Side-chain requirements of a nanobody modelled against a Clostridiaceae ABM domain-containing protein

A site that mixes hydrocarbon side chains with charged groups and exposed backbone poses a problem for any binder, which must shield the nonpolar surface from water without leaving buried polar atoms unpaired. An ABM domain-containing protein from Clostridiaceae presented such a site to a 123-residue nanobody. All structures and binding effects described here, however plausible, were computed rather than measured.

Target sequence: MYTRILRYSVIPEKKEEFLDIQQEIADTYLNSMGGRMQFIRNNNNEQEWIAIQQFESKELYERRIEEVFENIKGAGIPEQLEKILLTPAEETEMDDYYMFMEVIAEETL

Starting nanobody sequence: QVQLQESGGGLVQPGGSLRLSCAASGDTFGDLAVGWYRQAPGHQRELVAVKNVDGYTYYTESVKGRFTISRDNARKMVYLQMNSLKPEDTAVYYCNARSLGLRYLRGRGDDYWGQGTQVTVSS

Co-folded model of the target and the binder:
Amino acid sequence: MYTRILRYSVIPEKKEEFLDIQQEIADTYLNSMGGRMQFIRNNNNEQEWIAIQQFESKELYERRIEEVFENIKGAGIPEQLEKILLTPAEETEMDDYYMFMEVIAEETL
Amino acid sequence: QVQLQESGGGLVQPGGSLRLSCAASGDTFGDLAVGWYRQAPGHQRELVAVKNVDGYTYYTESVKGRFTISRDNARKMVYLQMNSLKPEDTAVYYCNARSLGLRYLRGRGDDYWGQGTQVTVSS
Repeated sequence: MYTRILRYSVIPEKKEEFLDIQQEIADTYLNSMGGRMQFIRNNNNEQEWIAIQQFESKELYERRIEEVFENIKGAGIPEQLEKILLTPAEETEMDDYYMFMEVIAEETL
Repeated sequence: QVQLQESGGGLVQPGGSLRLSCAASGDTFGDLAVGWYRQAPGHQRELVAVKNVDGYTYYTESVKGRFTISRDNARKMVYLQMNSLKPEDTAVYYCNARSLGLRYLRGRGDDYWGQGTQVTVSS
């Protein structure tokens, strides 16, 4: 499993625009590569966000990312993000890890 | 391709002001977010300010209200006005230009740095 963690800032007033764009990005990535994406925000600082992206492998990500990027580029998404982001994304990557267990509390009560 | 050159650093007393300038060259400067970073001896380089392509600004908390980032796309200049300077502002200041969106999407894209200019705040 290949995991990318991105830490970045978004203009707080443009949160809804950001979420709409993120849905389109996520759909494009996941239709090509599979996996999952999570987006979380700091409640004490509404401009601070974390994206957690998980794909089957780094090899699959690297093989598909240029095609995915060209689709996103054709939709004008990089230009939209330039107007919404406030800071560079700081990226951490973790390659070749296995998820042996996932525990999710209290799905039904 | 973008090249960046800082100027305007120097020695000032606490409470003083300096204006840093960053001269850019290259065709794509106007398409990039611009920023200032600083690095004090024994510390990691830290983000000070960013101005995105649409003119929105970010400042780290320790400089809010004292520092102002600006840019002039016609002259390809980036500025940092620094007021009410404190000894803890002492650092080498670096100008930066980079794509925020491209690097968010695929982890690579334009990322240009200047050589740095020294700012020293002491009595």

Each chain was numbered sequentially, without an antibody numbering scheme. In the starting model, the nanobody's CDR2 loop lay near target I11, K14 and E82 to T87, while its CDR3 loop extended from target P88 across residues of the helices and a strand. Mutations were made in the working design, meaning the best nanobody so far, which was initially the starting sequence.

Following L100→A, the target was predicted to be bound far more weakly than by the starting design. This CDR3 leucine had rested against the target loop from L85 to P88, with its backbone hydrogen-bonded to target E82. The alanine variant could not be placed reliably. Since alanine retains the backbone groups, the loss of nonpolar bulk was the likely cause.

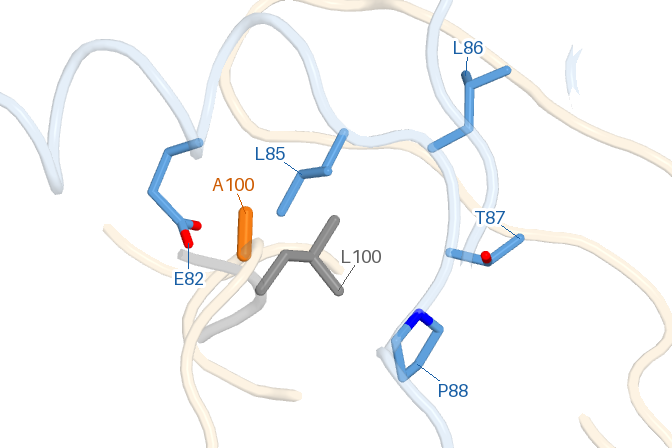
L100→A laid onto the earlier pose near target E82 and L85 to P88, with the old side chain gray, the new one orange and target residues blue. Here and below, any dashes link polar atoms that lie close in one sampled model; the text goes by what most predictions agree on, which may be fewer bonds.

With T57→W, the binder likely ranked below the working design. The CDR2 threonine had only grazed target L86, and no dependable binding geometry emerged with tryptophan. So slight a contact did not explain the decline, although the large ring may have disturbed its CDR2 neighbours.

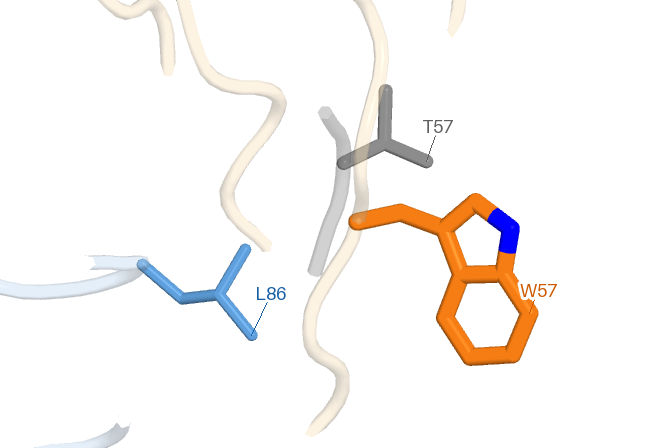
T57→W beside target L86.

The Y104→V mutation was predicted to leave the nanobody far less able to bind. The CDR3 tyrosine had sat among target L6, Y8, Q22, L81 and L85, hydrogen-bonding to Y8 and Q22. With valine the arrangement of the complex became uncertain, suggesting that a short, branched side chain could not fill this pocket between strand and helices.

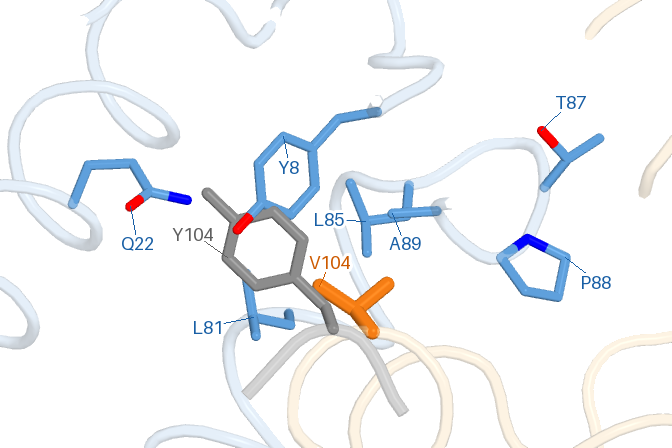
Y104→V with target Y8, Q22, L81 and L85.

The paired mutations G101→A and Y104→F were computed to stabilize binding, and this variant became the working design. Binder A101 kept the backbone hydrogen bond to target E82 and added packing against P78, L81 and E82. Binder F104 gave up the tyrosine's hydrogen bonds and lay among target Y8, F18, L81 and L85, while binder L100 lost contact with target P88. The hydroxyl thus appeared dispensable, but the gain could not be assigned to either mutation alone.

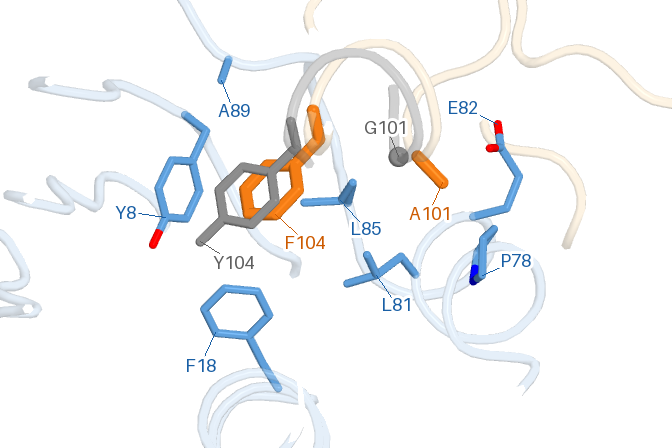
G101→A and Y104→F with target Y8, F18, P78, L81, E82 and L85.

After S99→R, the target was expected to be bound about as well as by the working design, which was retained. Serine had brushed target E82, and arginine made only glancing contact with E82 and P88, forming no salt bridge. The nanobody shifted, with its F104 leaving target Y8 and F18 for P78 and its L100 gaining packing against target E82. Gains and losses may have cancelled.

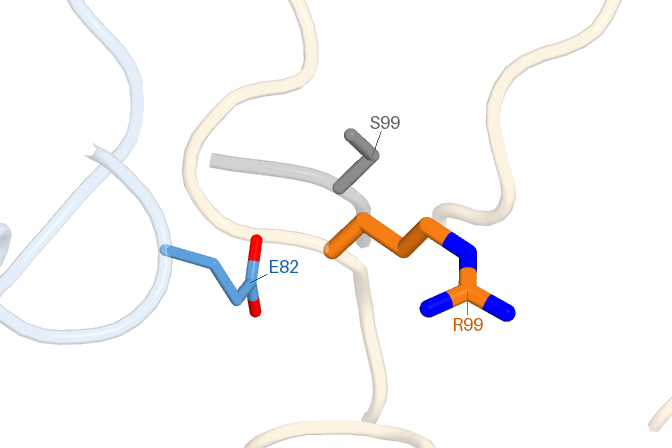
S99→R beside target E82.

With R108→L, the binder likely ranked alongside the working design, and the mutation was not kept. Although R108 had formed a salt bridge with target E66 in the starting model, it had no persistent partner by this stage. Leucine merely skimmed target F69, consistent with a peripheral position.

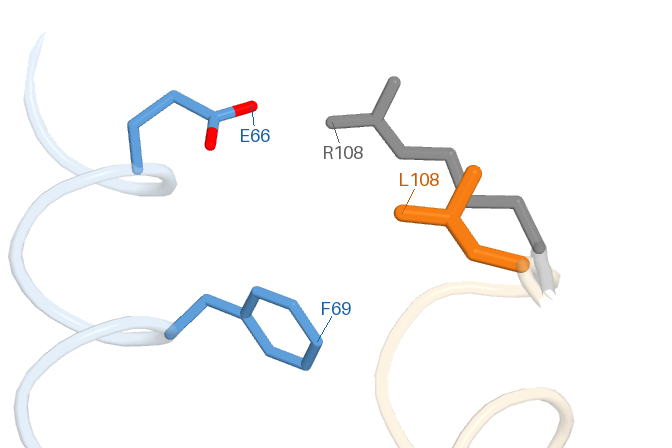
R108→L near target E66 and F69.

The Y56→W mutation was predicted to make the nanobody better able to bind, and it was carried forward. The CDR2 tyrosine had contacted target I11 and L86 and hydrogen-bonded to E13, whereas tryptophan lay across I11, E13 and K14. Binder N52 gained a hydrogen bond to the backbone of target L85, and binder L47 and Y58 gained contact with target T87, although Y58 lost its hydrogen bond to target Q47 and its contact with L86. The benefit may have come from this resettling of CDR2 rather than from the larger ring itself.

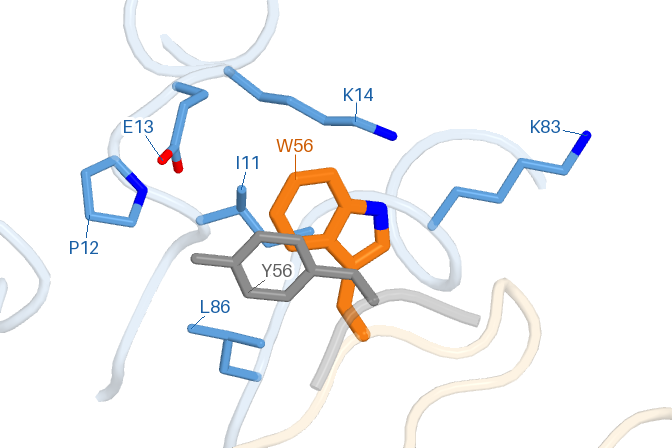
Y56→W with target I11, E13, K14 and L86.

The A33→K mutation was computed to be strongly destabilizing for binding. This CDR1 alanine had been in marginal contact with target E82. Lysine might in principle have paired with that carboxylate, yet no credible complex was obtained, perhaps because the position lacked room for a long, charged side chain.

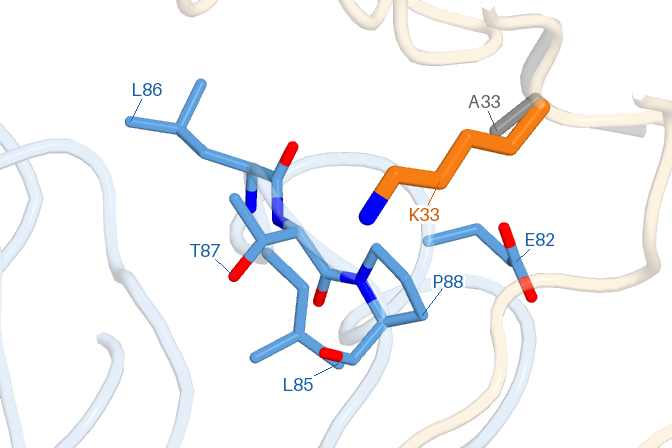
A33→K laid onto the earlier pose, near target E82 and L85 to P88.

Following N52→A, predicted binding fell far below that of the working design. The CDR2 asparagine had hydrogen-bonded to the backbone of target K83 and L85, and without it the nanobody had no well-defined placement. A methyl group cannot form such bonds, which probably held CDR2 in register where the target helix gives way to a loop.

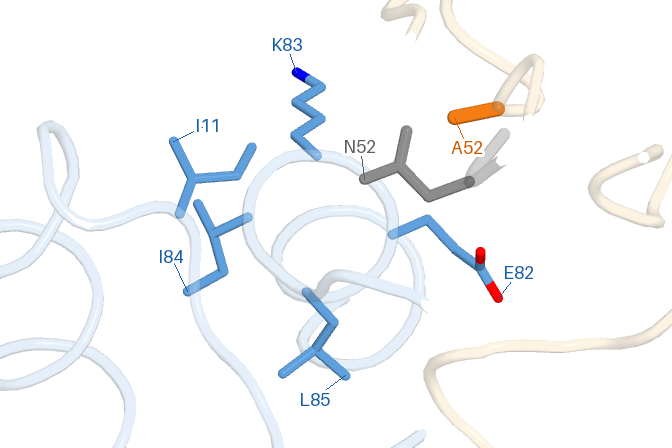
N52→A with target E82, K83, I84 and L85.

With F104→I and L105→V together, the binder likely ranked far below the working design. Binder F104 had occupied the pocket of target Y8, F18, L81 and L85. Binder L105 had nestled among target I25, F69, I72, P78 and L81, its backbone hydrogen-bonded to Y29. Both replacements only grazed target F69. Hydrophobic character alone therefore seemed insufficient, and these smaller, β-branched residues probably lacked the reach or shape required, though their effects were not separated.

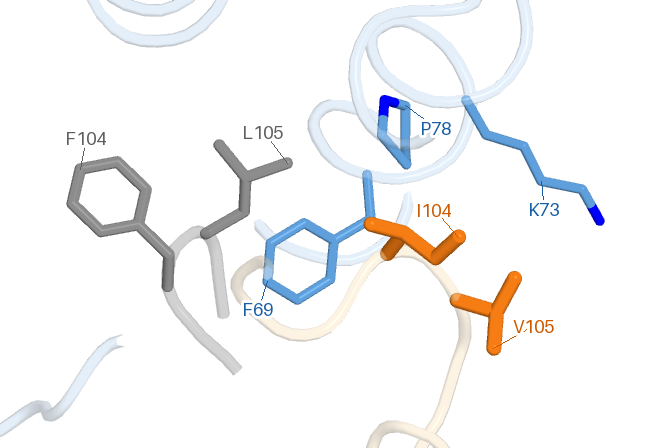
F104→I and L105→V near target F69, K73 and P78, with the old binder laid onto the new pose.

The Y58→L variant was expected to be less able to bind the target. The CDR2 tyrosine had lain against target Q47 and T87. Leucine touched L86 and T87 instead, and the binder's framework residue L47 lost its own contact with T87. The longer, flat ring apparently suited this edge of the site better.

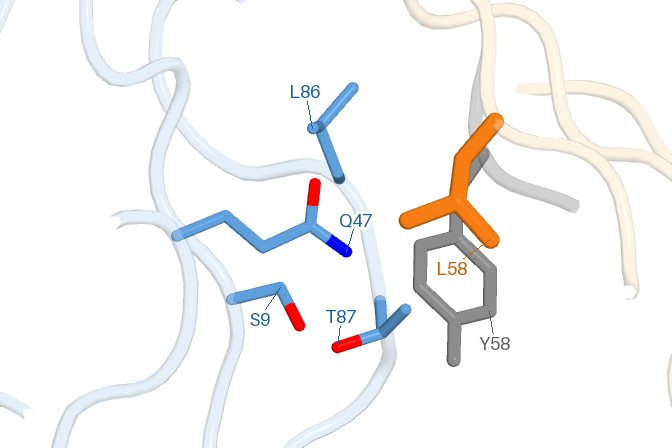
Y58→L with target Q47, L86 and T87.

The R98→V mutation was computed to stabilize binding and entered the working design. Arginine had leaned on target P88, whereas valine only lightly touched E82 and P88. The new interactions appeared farther along CDR3, where binder R103 met target A89 and hydrogen-bonded to its backbone. The effect was therefore probably indirect, with a compact, uncharged residue at the base of the loop allowing it to settle differently.

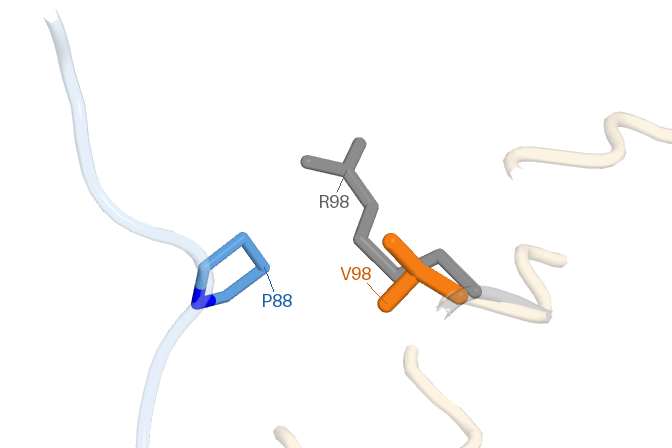
R98→V beside target P88.

After N52→W and V53→R, the target was predicted to be bound much less well than by the working design. Binder N52 had bonded to the backbone of target L85, and binder V53 had rested on target E82 and K83. The double mutant could not be positioned with confidence. Given the earlier alanine result, losing the asparagine could have sufficed, leaving the effect of arginine unknown.

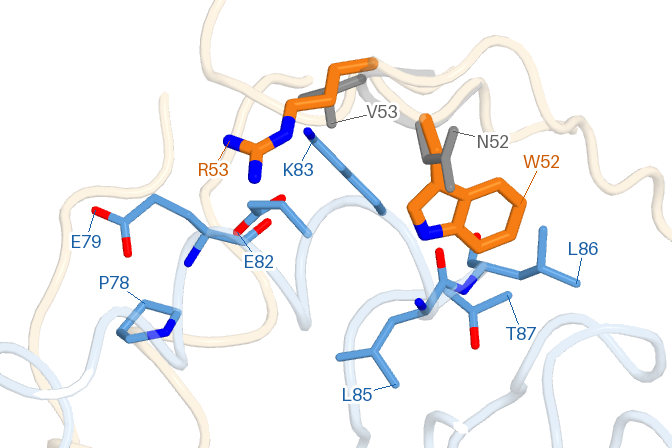
N52→W and V53→R laid onto the earlier pose, near target E82, K83 and L85.

With L100→I, the binder likely ranked below the working design. Isoleucine preserved the backbone hydrogen bond to target E82 and the contacts with L85, T87 and P88, but no longer reached L86. Binder V53 also lost target K83, while binder V98 gained target P88. Because the two side chains are isomers, the decline pointed to a preference for leucine's shape.

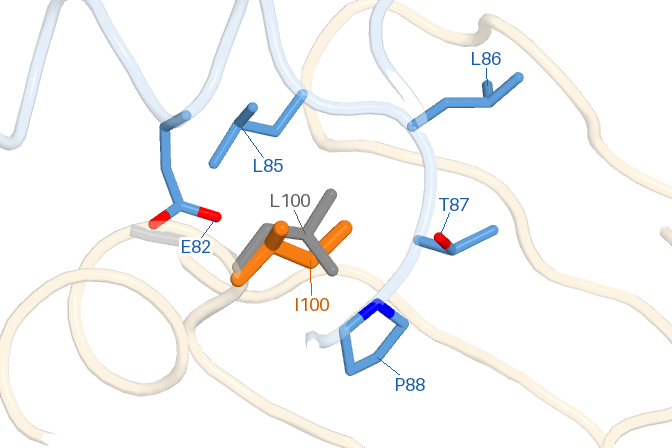
L100→I with target E82 and L85 to P88.

The W56→A mutation was predicted to leave the nanobody about as able to bind as before, and tryptophan stayed in the working design. Alanine kept the contact with target I11 but lost those with E13 and K14. The latter contacts thus seemed to contribute little, and the earlier gain at this position may have owed more to removing tyrosine than to adding tryptophan.

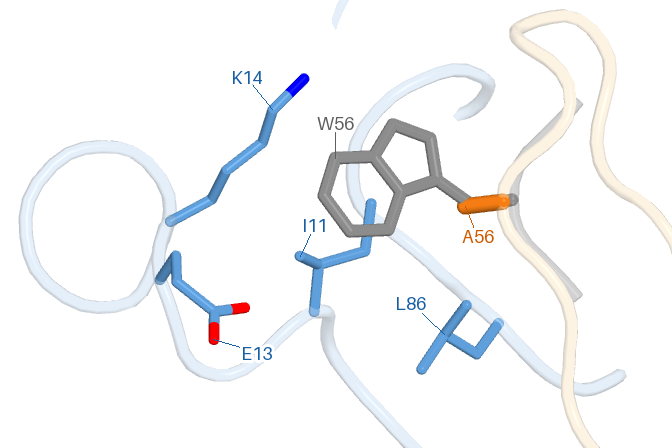
W56→A with target I11, E13 and K14.

The combination of A101→R and L102→H was computed to be strongly destabilizing for binding. Binder A101 had fitted against target P78, L81 and E82, and binder L102 against target F69. No reliable complex emerged. Arginine may have crowded the target helix, or histidine may have been too polar a partner for F69, but these possibilities were not distinguished.

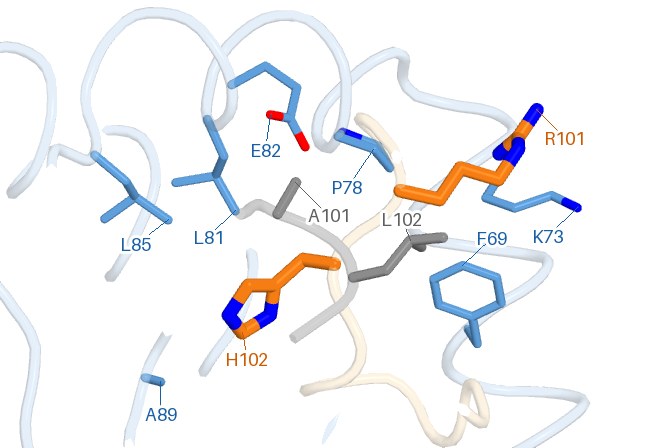
A101→R and L102→H laid onto the earlier pose, near target F69, P78, L81 and E82.

Following W56→S and F104→V, the target was expected to be bound far more weakly than by the working design. Binder W56 had covered target I11, E13 and K14, and binder F104 had by then been surrounded by target L6, Y8, F18, Q22, L81 and L85. The variant's binding mode was unresolved. Position 104 was the likelier cause, since valine there had already fared badly and position 56 had tolerated a small residue.

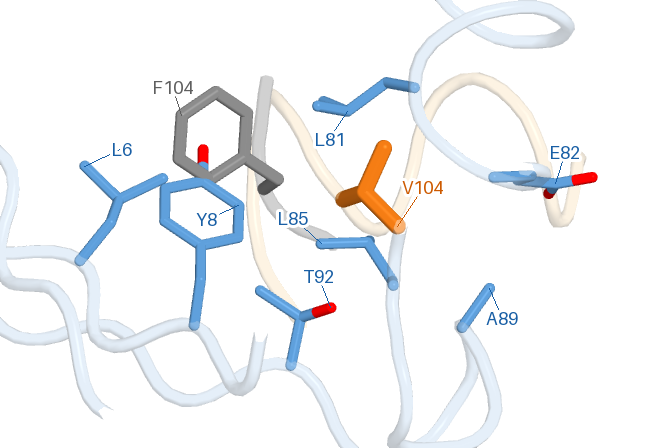
F104→V with target L6, Y8, L81 and L85.

With N52→Q and L100→R, the binder likely ranked far below the working design. Binder N52 had bonded to the backbone of target L85 and binder L100 had covered target L85 to P88, but the variant found no convincing placement. Glutamine extends the amide by a methylene group, and arginine introduces charge where leucine had packed, so either could have been responsible.

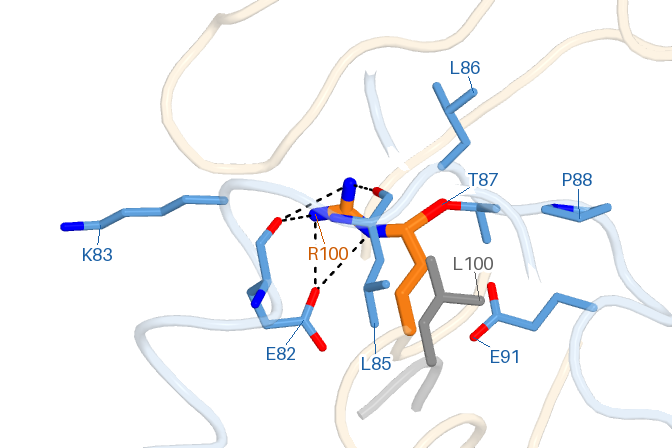
L100→R with target E82 and L85 to P88.

The best design overall carried Y56→W, R98→V, G101→A and Y104→F. It was predicted to bind far better than the starting nanobody, and its interface was modelled with confidence.

Final nanobody sequence: QVQLQESGGGLVQPGGSLRLSCAASGDTFGDLAVGWYRQAPGHQRELVAVKNVDGWTYYTESVKGRFTISRDNARKMVYLQMNSLKPEDTAVYYCNAVSLALRFLRGRGDDYWGQGTQVTVSS

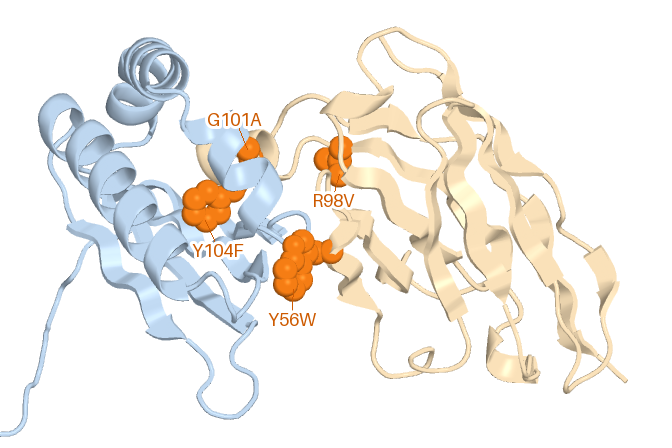
The whole final complex, with the target pale blue, the binder pale orange and side chains that differ from the start shown as orange spheres.

Taken together, the predictions favored a binder with closely fitted hydrophobic side chains in CDR3. These were leucine at 100 against the target's L85 to P88 loop and an aromatic ring at 104 in the pocket around target Y8, F18, L81 and L85. Paired mutations gave less direct support to a small residue at 101 and leucines at 102 and 105 against the target helices. Valine was preferred to arginine at 98. In CDR2, the predictions favored asparagine at 52 to bond to the target backbone and tyrosine at 58 beside target T87, while binder positions 56, 99 and 108 allowed more latitude. The changes to avoid, on the same computed evidence, were shortening or β-branching at 100 and 104, loss of the asparagine at 52, and large side chains such as lysine at 33 or tryptophan at 57, where sparse contact with the target did not imply freedom to mutate.